# Reading a minibinder interface, swap by swap

The target is an SDR family oxidoreductase from Mesoaciditogaceae.

Target sequence: MKFKDKVVLITGAASGIGLATAKKFIEAGAVVAACDVNEDKLDEAKKSFGLKYKTYKMDVTEVDSVKAVVDEIVKELGRIDVLVNDAGAVKDKGLLENSDEDFDFTVDVNLKGTYNVTKAVMKYMVNQNAGNVVNVSSIVGVYGSVKQSAYSSAKAGVNILAKVWAKEFARYGIRVNSIAPGYVRTPLIANLSKEKIDEIKSRTALGRLAEPLEIANVILFLASDEASYITGQIIGVDGGMVM

Starting binder sequence: GSADDNIDAFVLFQDIVDEGKVAESKDDAIPAVSKRGRRYKYYVDGDALVIIDLDDPDNDTYSFPLI

A model of the two together, with the target as the first chain:
Amino acid sequence: MKFKDKVVLITGAASGIGLATAKKFIEAGAVVAACDVNEDKLDEAKKSFGLKYKTYKMDVTEVDSVKAVVDEIVKELGRIDVLVNDAGAVKDKGLLENSDEDFDFTVDVNLKGTYNVTKAVMKYMVNQNAGNVVNVSSIVGVYGSVKQSAYSSAKAGVNILAKVWAKEFARYGIRVNSIAPGYVRTPLIANLSKEKIDEIKSRTALGRLAEPLEIANVILFLASDEASYITGQIIGVDGGMVM
Amino acid sequence: GSADDNIDAFVLFQDIVDEGKVAESKDDAIPAVSKRGRRYKYYVDGDALVIIDLDDPDNDTYSFPLI
């Protein structure tokens, strides 16, 4: 199996892209250290995915807790071969309506949280002389979007951190990349009105929404030996969406 | 909103996305109660899910991007 005996740490693993990615890694032979703030959803996923889905409560903004949880994962699983930074949370409004606290929260989770987790994991990857990091950004981190000053800037920051870390850690055989998804077919989006779905499709060159699996497939590819010459890249996974 | 309120709203957002019940206007906003027992209502506006905290005196409002 492509990831047999690999240990994959995923933040935001309880839902969305993170959950789909955990499923794909487990099917490919990995053990997933599934990290999220949502303990109930972690427990639900564990019932479905079984013993290869190891659950850890993690708030990426809590530096000391992140360090402790990462150390616990290495103690229990021996190593970390892949890090997927998918945790994110948002409280964002138009520039003039946004509070300083809401801006700080959004930046703390998406940007600082990615930094916190990666710093804690990277010390182990350096000691291993091996590792792969994939940051999950967004198309809005490339193009920006109205009413998203905090979210867009945080995701742009996540993109550039992939380039910084790729350069800094290449000498240890560690690759770091970022992906920028567009719209992904979640149950909520699937149940939107035909008018709204048609509007989304009209902005997308492929004329359809991505399935969560299609995003996960790119993450697995970037984490695999098949991507051995790909590092420091920001890769759109957006069906050619126009922003 | 406190930090705990922000996490509560985010956890609710994850549940809403997974359940898939949708309203596309404020007038049709769907009531929801978080696992902490806080009352909210929500609807989709453009590329975001809007969640309004009904237990906050100022009706603090979240806008979670769907993109």

All structures and outcomes here are computed, and none has been checked by experiment.

## 1. Positions 19 and 47

The first mutant swaps the binder's E to A at position 19 and D to Y at position 47. Predicted affinity falls.

Position 19, in the helix, has no steady target contact either way. The loop residue D47 hydrogen-bonds to target Y183 and forms salt bridges with target K196 and R203. Tyrosine still rests against Y183 and hydrogen-bonds to R203, but it is uncharged, so lost charge pairing is the likely cost. The starting binder remains the parent sequence.

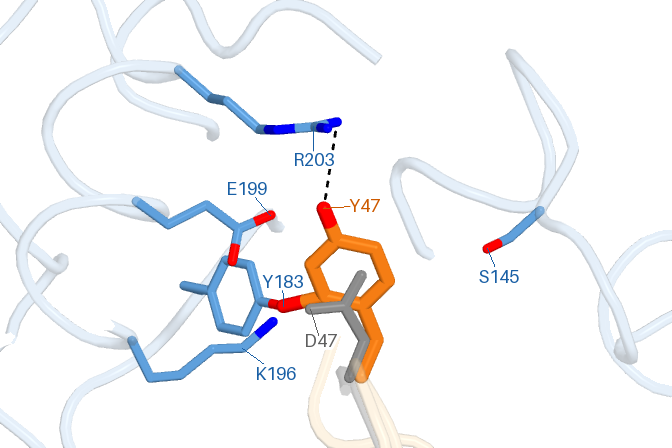
D to Y at position 47 near target Y183, K196 and R203, with the old side chain gray, the new one orange and target residues blue. Here and below, any dashes link polar atoms that lie close in one sampled model; a bond that most other predictions lack is treated as absent in the text.

## 2. Positions 6, 17, 24 and 35

Here the swaps are N to Y at position 6, V to T at 17, E to Q at 24 and K to Y at 35. Predicted affinity falls sharply.

The mutant has no reliable placement, so only the old contacts are known. Binder N6 touches target F105, V17 lies against target T186 and L188, E24 hydrogen-bonds to target S193, and K35 pairs with target D40. Any of these could be disturbed.

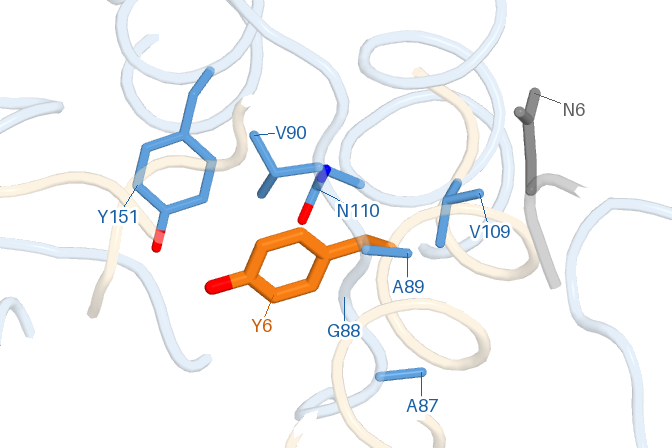
N to Y at position 6, laid onto the parent's pose near target A89, V90 and Y151.

## 3. Positions 24 and 63

Swapping E to K at position 24 and S to E at position 63 gives a poorer predicted binder.

The binder's loop residue E24 packs against target L192 and hydrogen-bonds to target S193, including its backbone. Lysine cannot accept hydrogen bonds as a carboxylate does, and it finds no lasting contact. Binder E63 gains a salt bridge with target K147, apparently too little compensation, while the helix loses contacts with target V37 and N38.

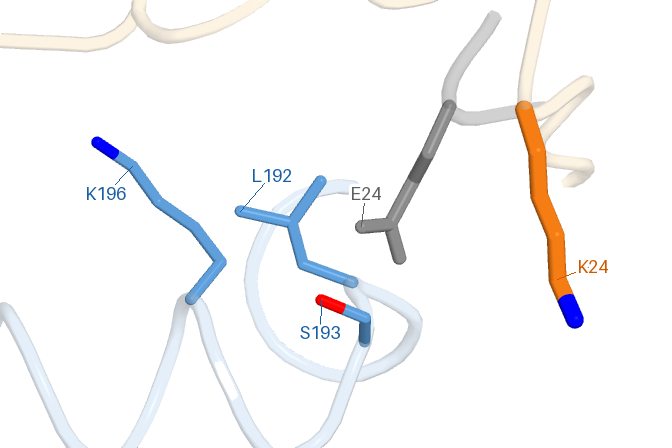
E to K at position 24, with target L192, S193 and K196.

## 4. Positions 1 and 66

With G to S at position 1 and L to F at position 66, predicted affinity rises.

The binder's first residue only grazes target K91 in either form. Near the other terminus, L66 touches target L188, whereas F66 also reaches Y183 and I189. A larger ring covering more hydrophobic surface is the plausible explanation, although neither swap is tried alone. This mutant becomes the parent sequence.

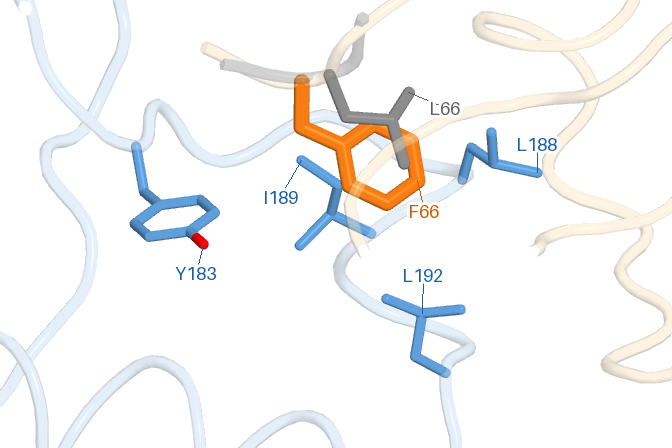
L to F at position 66, with target Y183, L188, I189 and L192.

## 5. Positions 6 and 18

This mutant carries N to D at position 6 and D to F at position 18. It is expected to be a much weaker binder.

In the parent's helix, N6 hydrogen-bonds to target K91 and touches F105, while D18 forms a salt bridge with target K41. Phenylalanine cannot supply that charge, which may matter, but the mutant's placement is too uncertain to reveal new contacts.

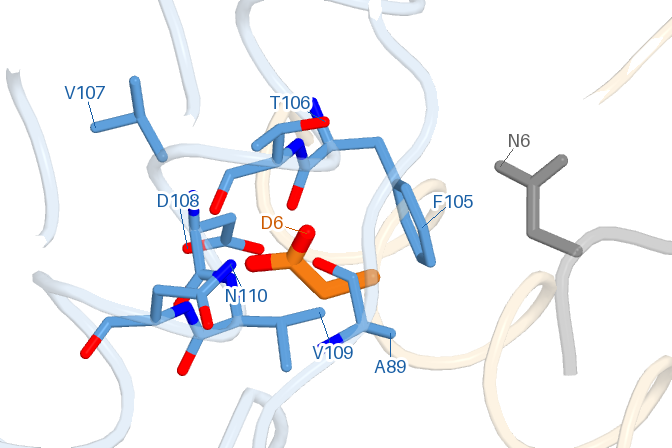
N to D at position 6, laid onto the parent's pose near target A89, F105 and N110.

## 6. Positions 10, 17, 49 and 65

The swaps are F to V at position 10, V to L at 17, L to K at 49 and P to S at 65. Predicted affinity decreases steeply, and no dependable pose emerges.

All of these sites make nonpolar contacts in the parent. Binder F10 covers target V37, G88 and A89, V17 and L49 meet target L188, and P65 sits against target V90 and Y151. Shrinking, reshaping or charging them together probably spoils the fit.

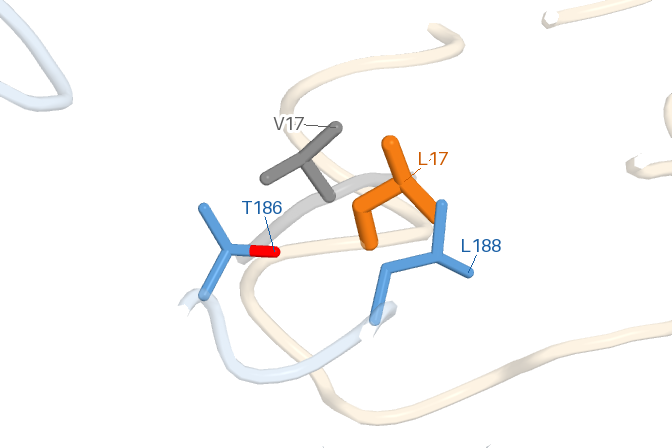
V to L at position 17, laid onto the parent's pose beside target T186 and L188.

## 7. Positions 14 and 67

After Q to Y at position 14 and I to F at position 67, predicted affinity decreases.

The amide of binder Q14 hydrogen-bonds to target S15 and N38, and its side chain touches K41. Tyrosine merely leans on S15. At the C-terminus, binder F67 keeps the isoleucine's contacts, including target I139, V140, Y183 and M241, and adds M243. The lost hydrogen bonds are therefore the likelier cause.

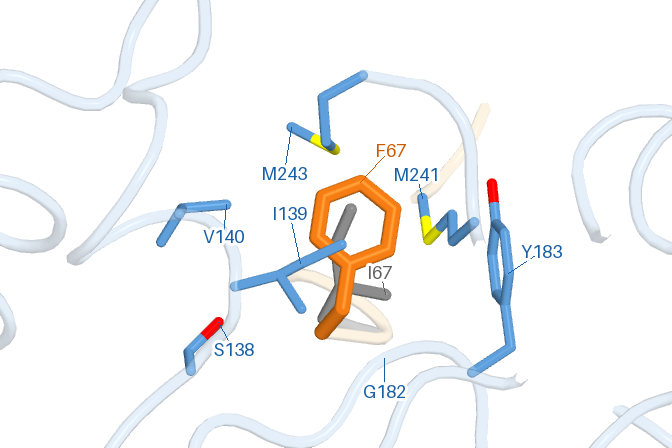
I to F at position 67, among target I139, V140, Y183, M241 and M243.

## 8. Positions 14, 17, 35 and 67

Combining Q to F at position 14, V to D at 17, K to S at 35 and I to F at 67 yields a far poorer predicted binder.

Its position on the target is unresolved. Binder F67 was accommodated in the previous mutant, so suspicion falls on the other swaps. They remove the Q14 amide, put a charge where V17 meets target L188, and take away the charge partner of target D40.

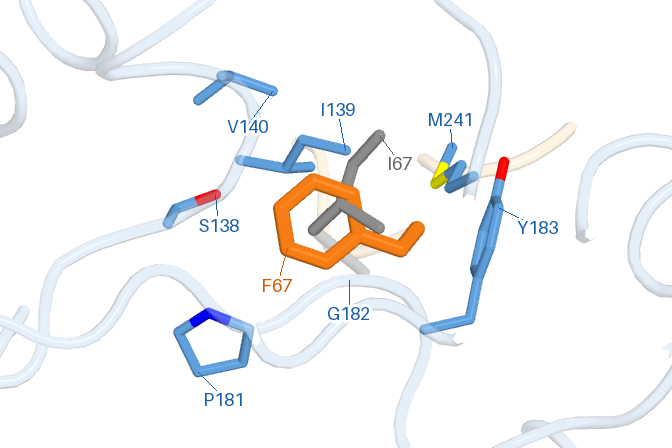
I to F at position 67, laid onto the parent's pose near target S138, I139, V140 and Y183.

## 9. Positions 14 and 18

The binder's helix receives Q to M at position 14 and D to E at position 18. Predicted affinity falls a long way.

Binder M14 touches target N38 but lacks glutamine's hydrogen bonds. Binder E18 keeps the negative charge, yet only brushes target K41 instead of forming a salt bridge, and the whole pose shifts. This polar patch seems to require the appropriate geometry as well as charge.

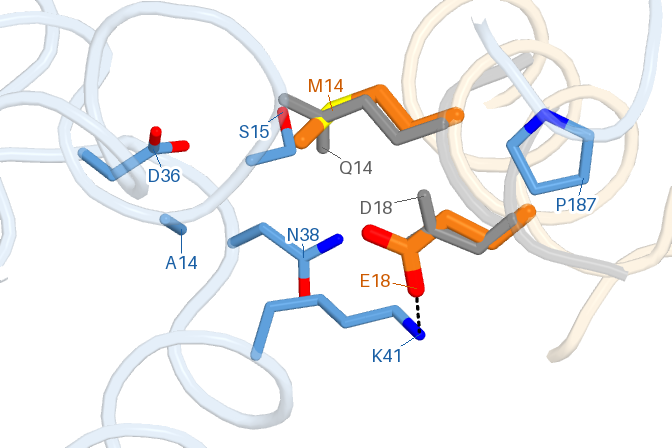
Q to M at position 14 and D to E at position 18, with target S15, N38 and K41.

## 10. Positions 16, 18, 21 and 22

Next come I to L at position 16, D to R at 18, K to L at 21 and V to A at 22. A much weaker binder is expected.

Binder positions 16 and 21 skim target L188 before and after. Binder R18 finds a salt bridge with target E44, but sets a positive charge beside K41. Binder A22 keeps valine's contact with target L188 while losing N191 and L192. Repulsion and thinner packing may both contribute.

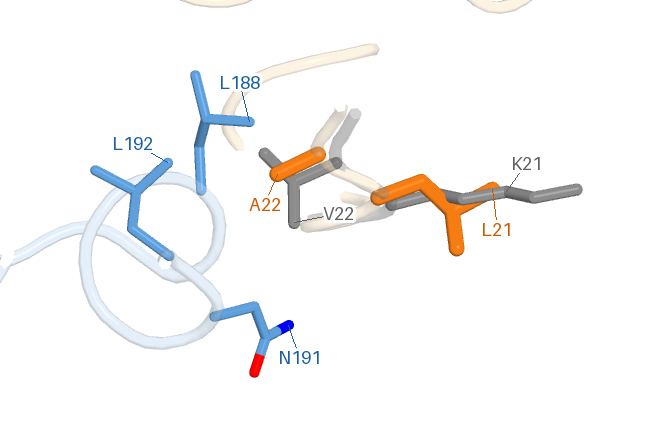
V to A at position 22 and K to L at position 21, with target L188, N191 and L192.

## 11. Positions 18 and 49

This mutant has D to N at position 18 and L to F at position 49. Its predicted affinity falls.

Binder N18 is about the size of aspartate but neutral, and the salt bridge to target K41 disappears. Binder position 49, on a strand, contacts target L188 with either side chain. Neighboring contacts also rearrange, but the missing charge is the simplest reading.

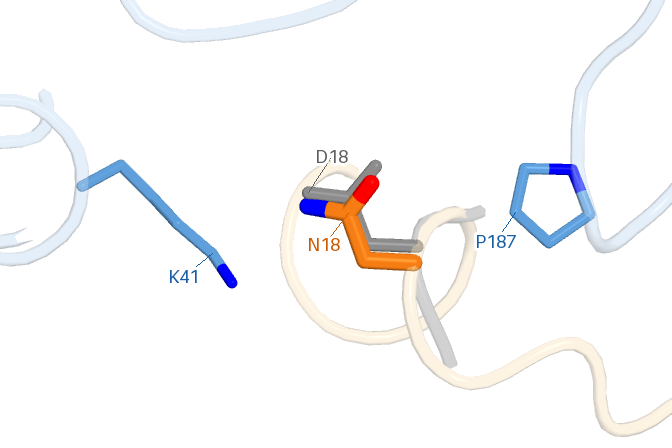
D to N at position 18, with target K41 and P187.

## 12. Positions 49 and 67

Swapping L to M at position 49 and I to E at position 67 makes predicted affinity decrease greatly.

Binder M49 still meets target L188. Binder E67 hydrogen-bonds to target S138 but gives up the packing against I139, V140, G182, Y183 and M241, and binder F66 loses Y183 too. A charged side chain appears ill suited to this largely hydrophobic pocket.

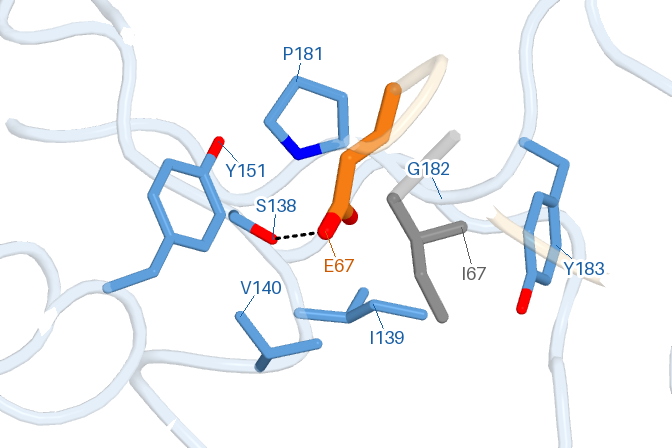
I to E at position 67, with target S138, I139, V140 and Y183.

## 13. Positions 6, 10, 11 and 14

The helix now takes N to D at position 6, F to M at 10, V to S at 11 and Q to F at 14. The result is a poorer predicted binder.

Binder D6 forms a salt bridge with target K91, and S11 hydrogen-bonds to target N38. However, binder M10 retains only target A89, and F14 only rests on target S15. As with the other replacements of Q14, its hydrogen bonds vanish, plausibly outweighing the gains.

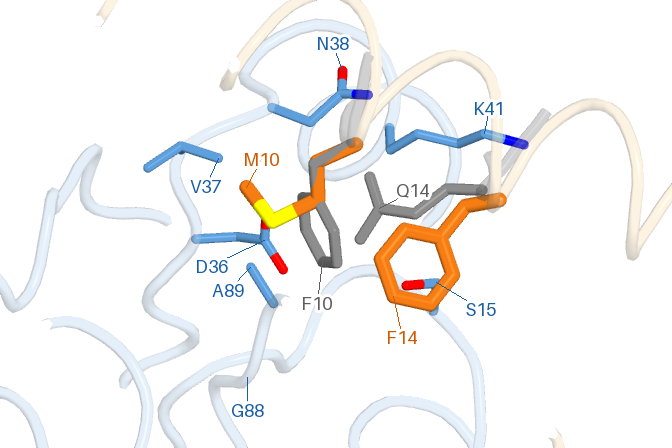
F to M at position 10 and Q to F at position 14, with target S15, V37, N38 and A89.

## 14. Positions 20 and 62

With G to K at position 20 and Y to I at position 62, predicted affinity falls heavily.

Binder G20, just past the helix, makes a backbone hydrogen bond to target N191. Lysine touches N191 without that bond, perhaps because the loop needs glycine's flexibility. Binder I62 keeps tyrosine's contact with target K91. Elsewhere, binder L49 loses target L188 and F66 loses Y183, suggesting a wider disturbance.

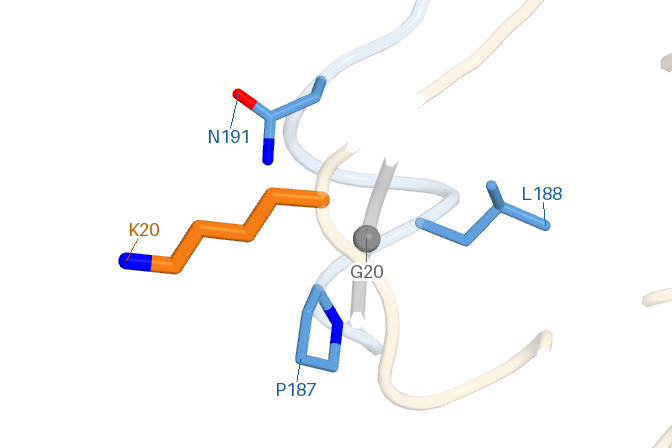
G to K at position 20, with target P187, L188 and N191.

## 15. Positions 10 and 62

The swaps F to I at position 10 and Y to W at position 62 produce a better predicted binder.

Binder I10 keeps target A89 but releases V37 and G88. On the last strand, the larger W62 ring reaches target F105 as well as K91. That added packing may help, but binder N6 and D60 lose polar contacts, so the explanation is incomplete. Both swaps enter the parent sequence.

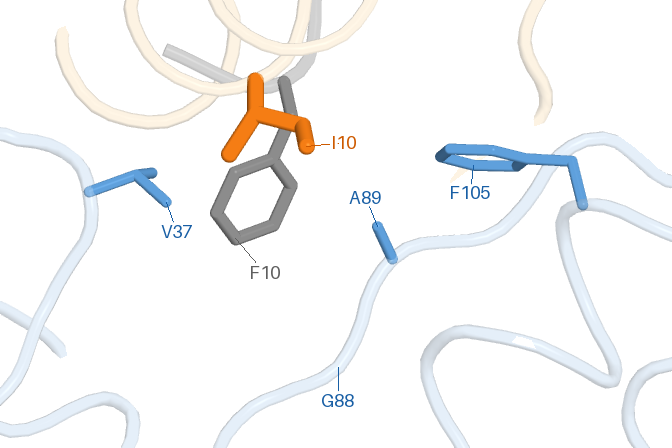
F to I at position 10, with target V37, G88, A89 and F105.

## 16. Positions 5, 13, 19 and 61

This mutant has D to A at position 5, F to Y at 13, E to S at 19 and T to S at 61. Predicted affinity increases.

The helix swaps make no steady target contact, and binder S61 keeps the backbone hydrogen bond to target K93 while losing threonine's packing. Elsewhere, binder Q14 gains a hydrogen bond to target D36, D60 regains its salt bridge with target K93, and W62 leaves target F105. The swapped residues' own contacts do not explain the gain. All these swaps are kept.

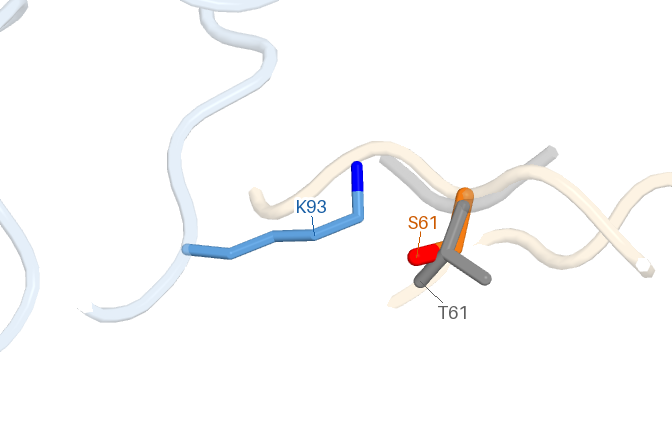
T to S at position 61, beside target K93.

## What this target wants

The last mutant is the best overall, with a confidently modelled interface and far higher predicted affinity than the start.

Final binder sequence: SSADANIDAIVLYQDIVDSGKVAESKDDAIPAVSKRGRRYKYYVDGDALVIIDLDDPDNDSWSFPFI

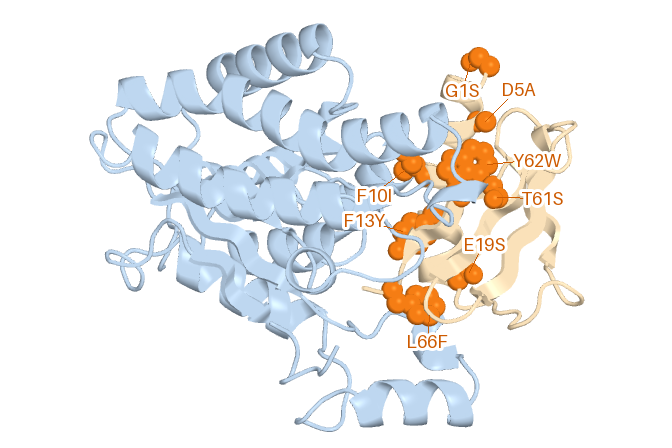
The final complex, with the target pale blue, the binder pale orange and side chains that differ from the start as orange spheres.

Because swaps always came in groups, preferences at single positions are inferences. The predictions favor a hydrophobic binder C-terminus, with F66 against target Y183 and I189, and I67 in the pocket lined by target I139 and V140. They also favor keeping binder V17, V22 and L49 around target L188, and they accept I10 paired with W62.

The favored polar residues are specific: binder Q14 for hydrogen bonds around target N38, D18 for target K41, E24 for target S193, and D47 for target K196 and R203. Binder G20 appears to preserve the backbone link to target N191.

The predictions argue against a charge at binder position 67, aromatic or nonpolar replacements for Q14, a side chain at position 20, and removing the acids at 24 and 47. At position 18, they disfavor every replacement tried, even glutamate.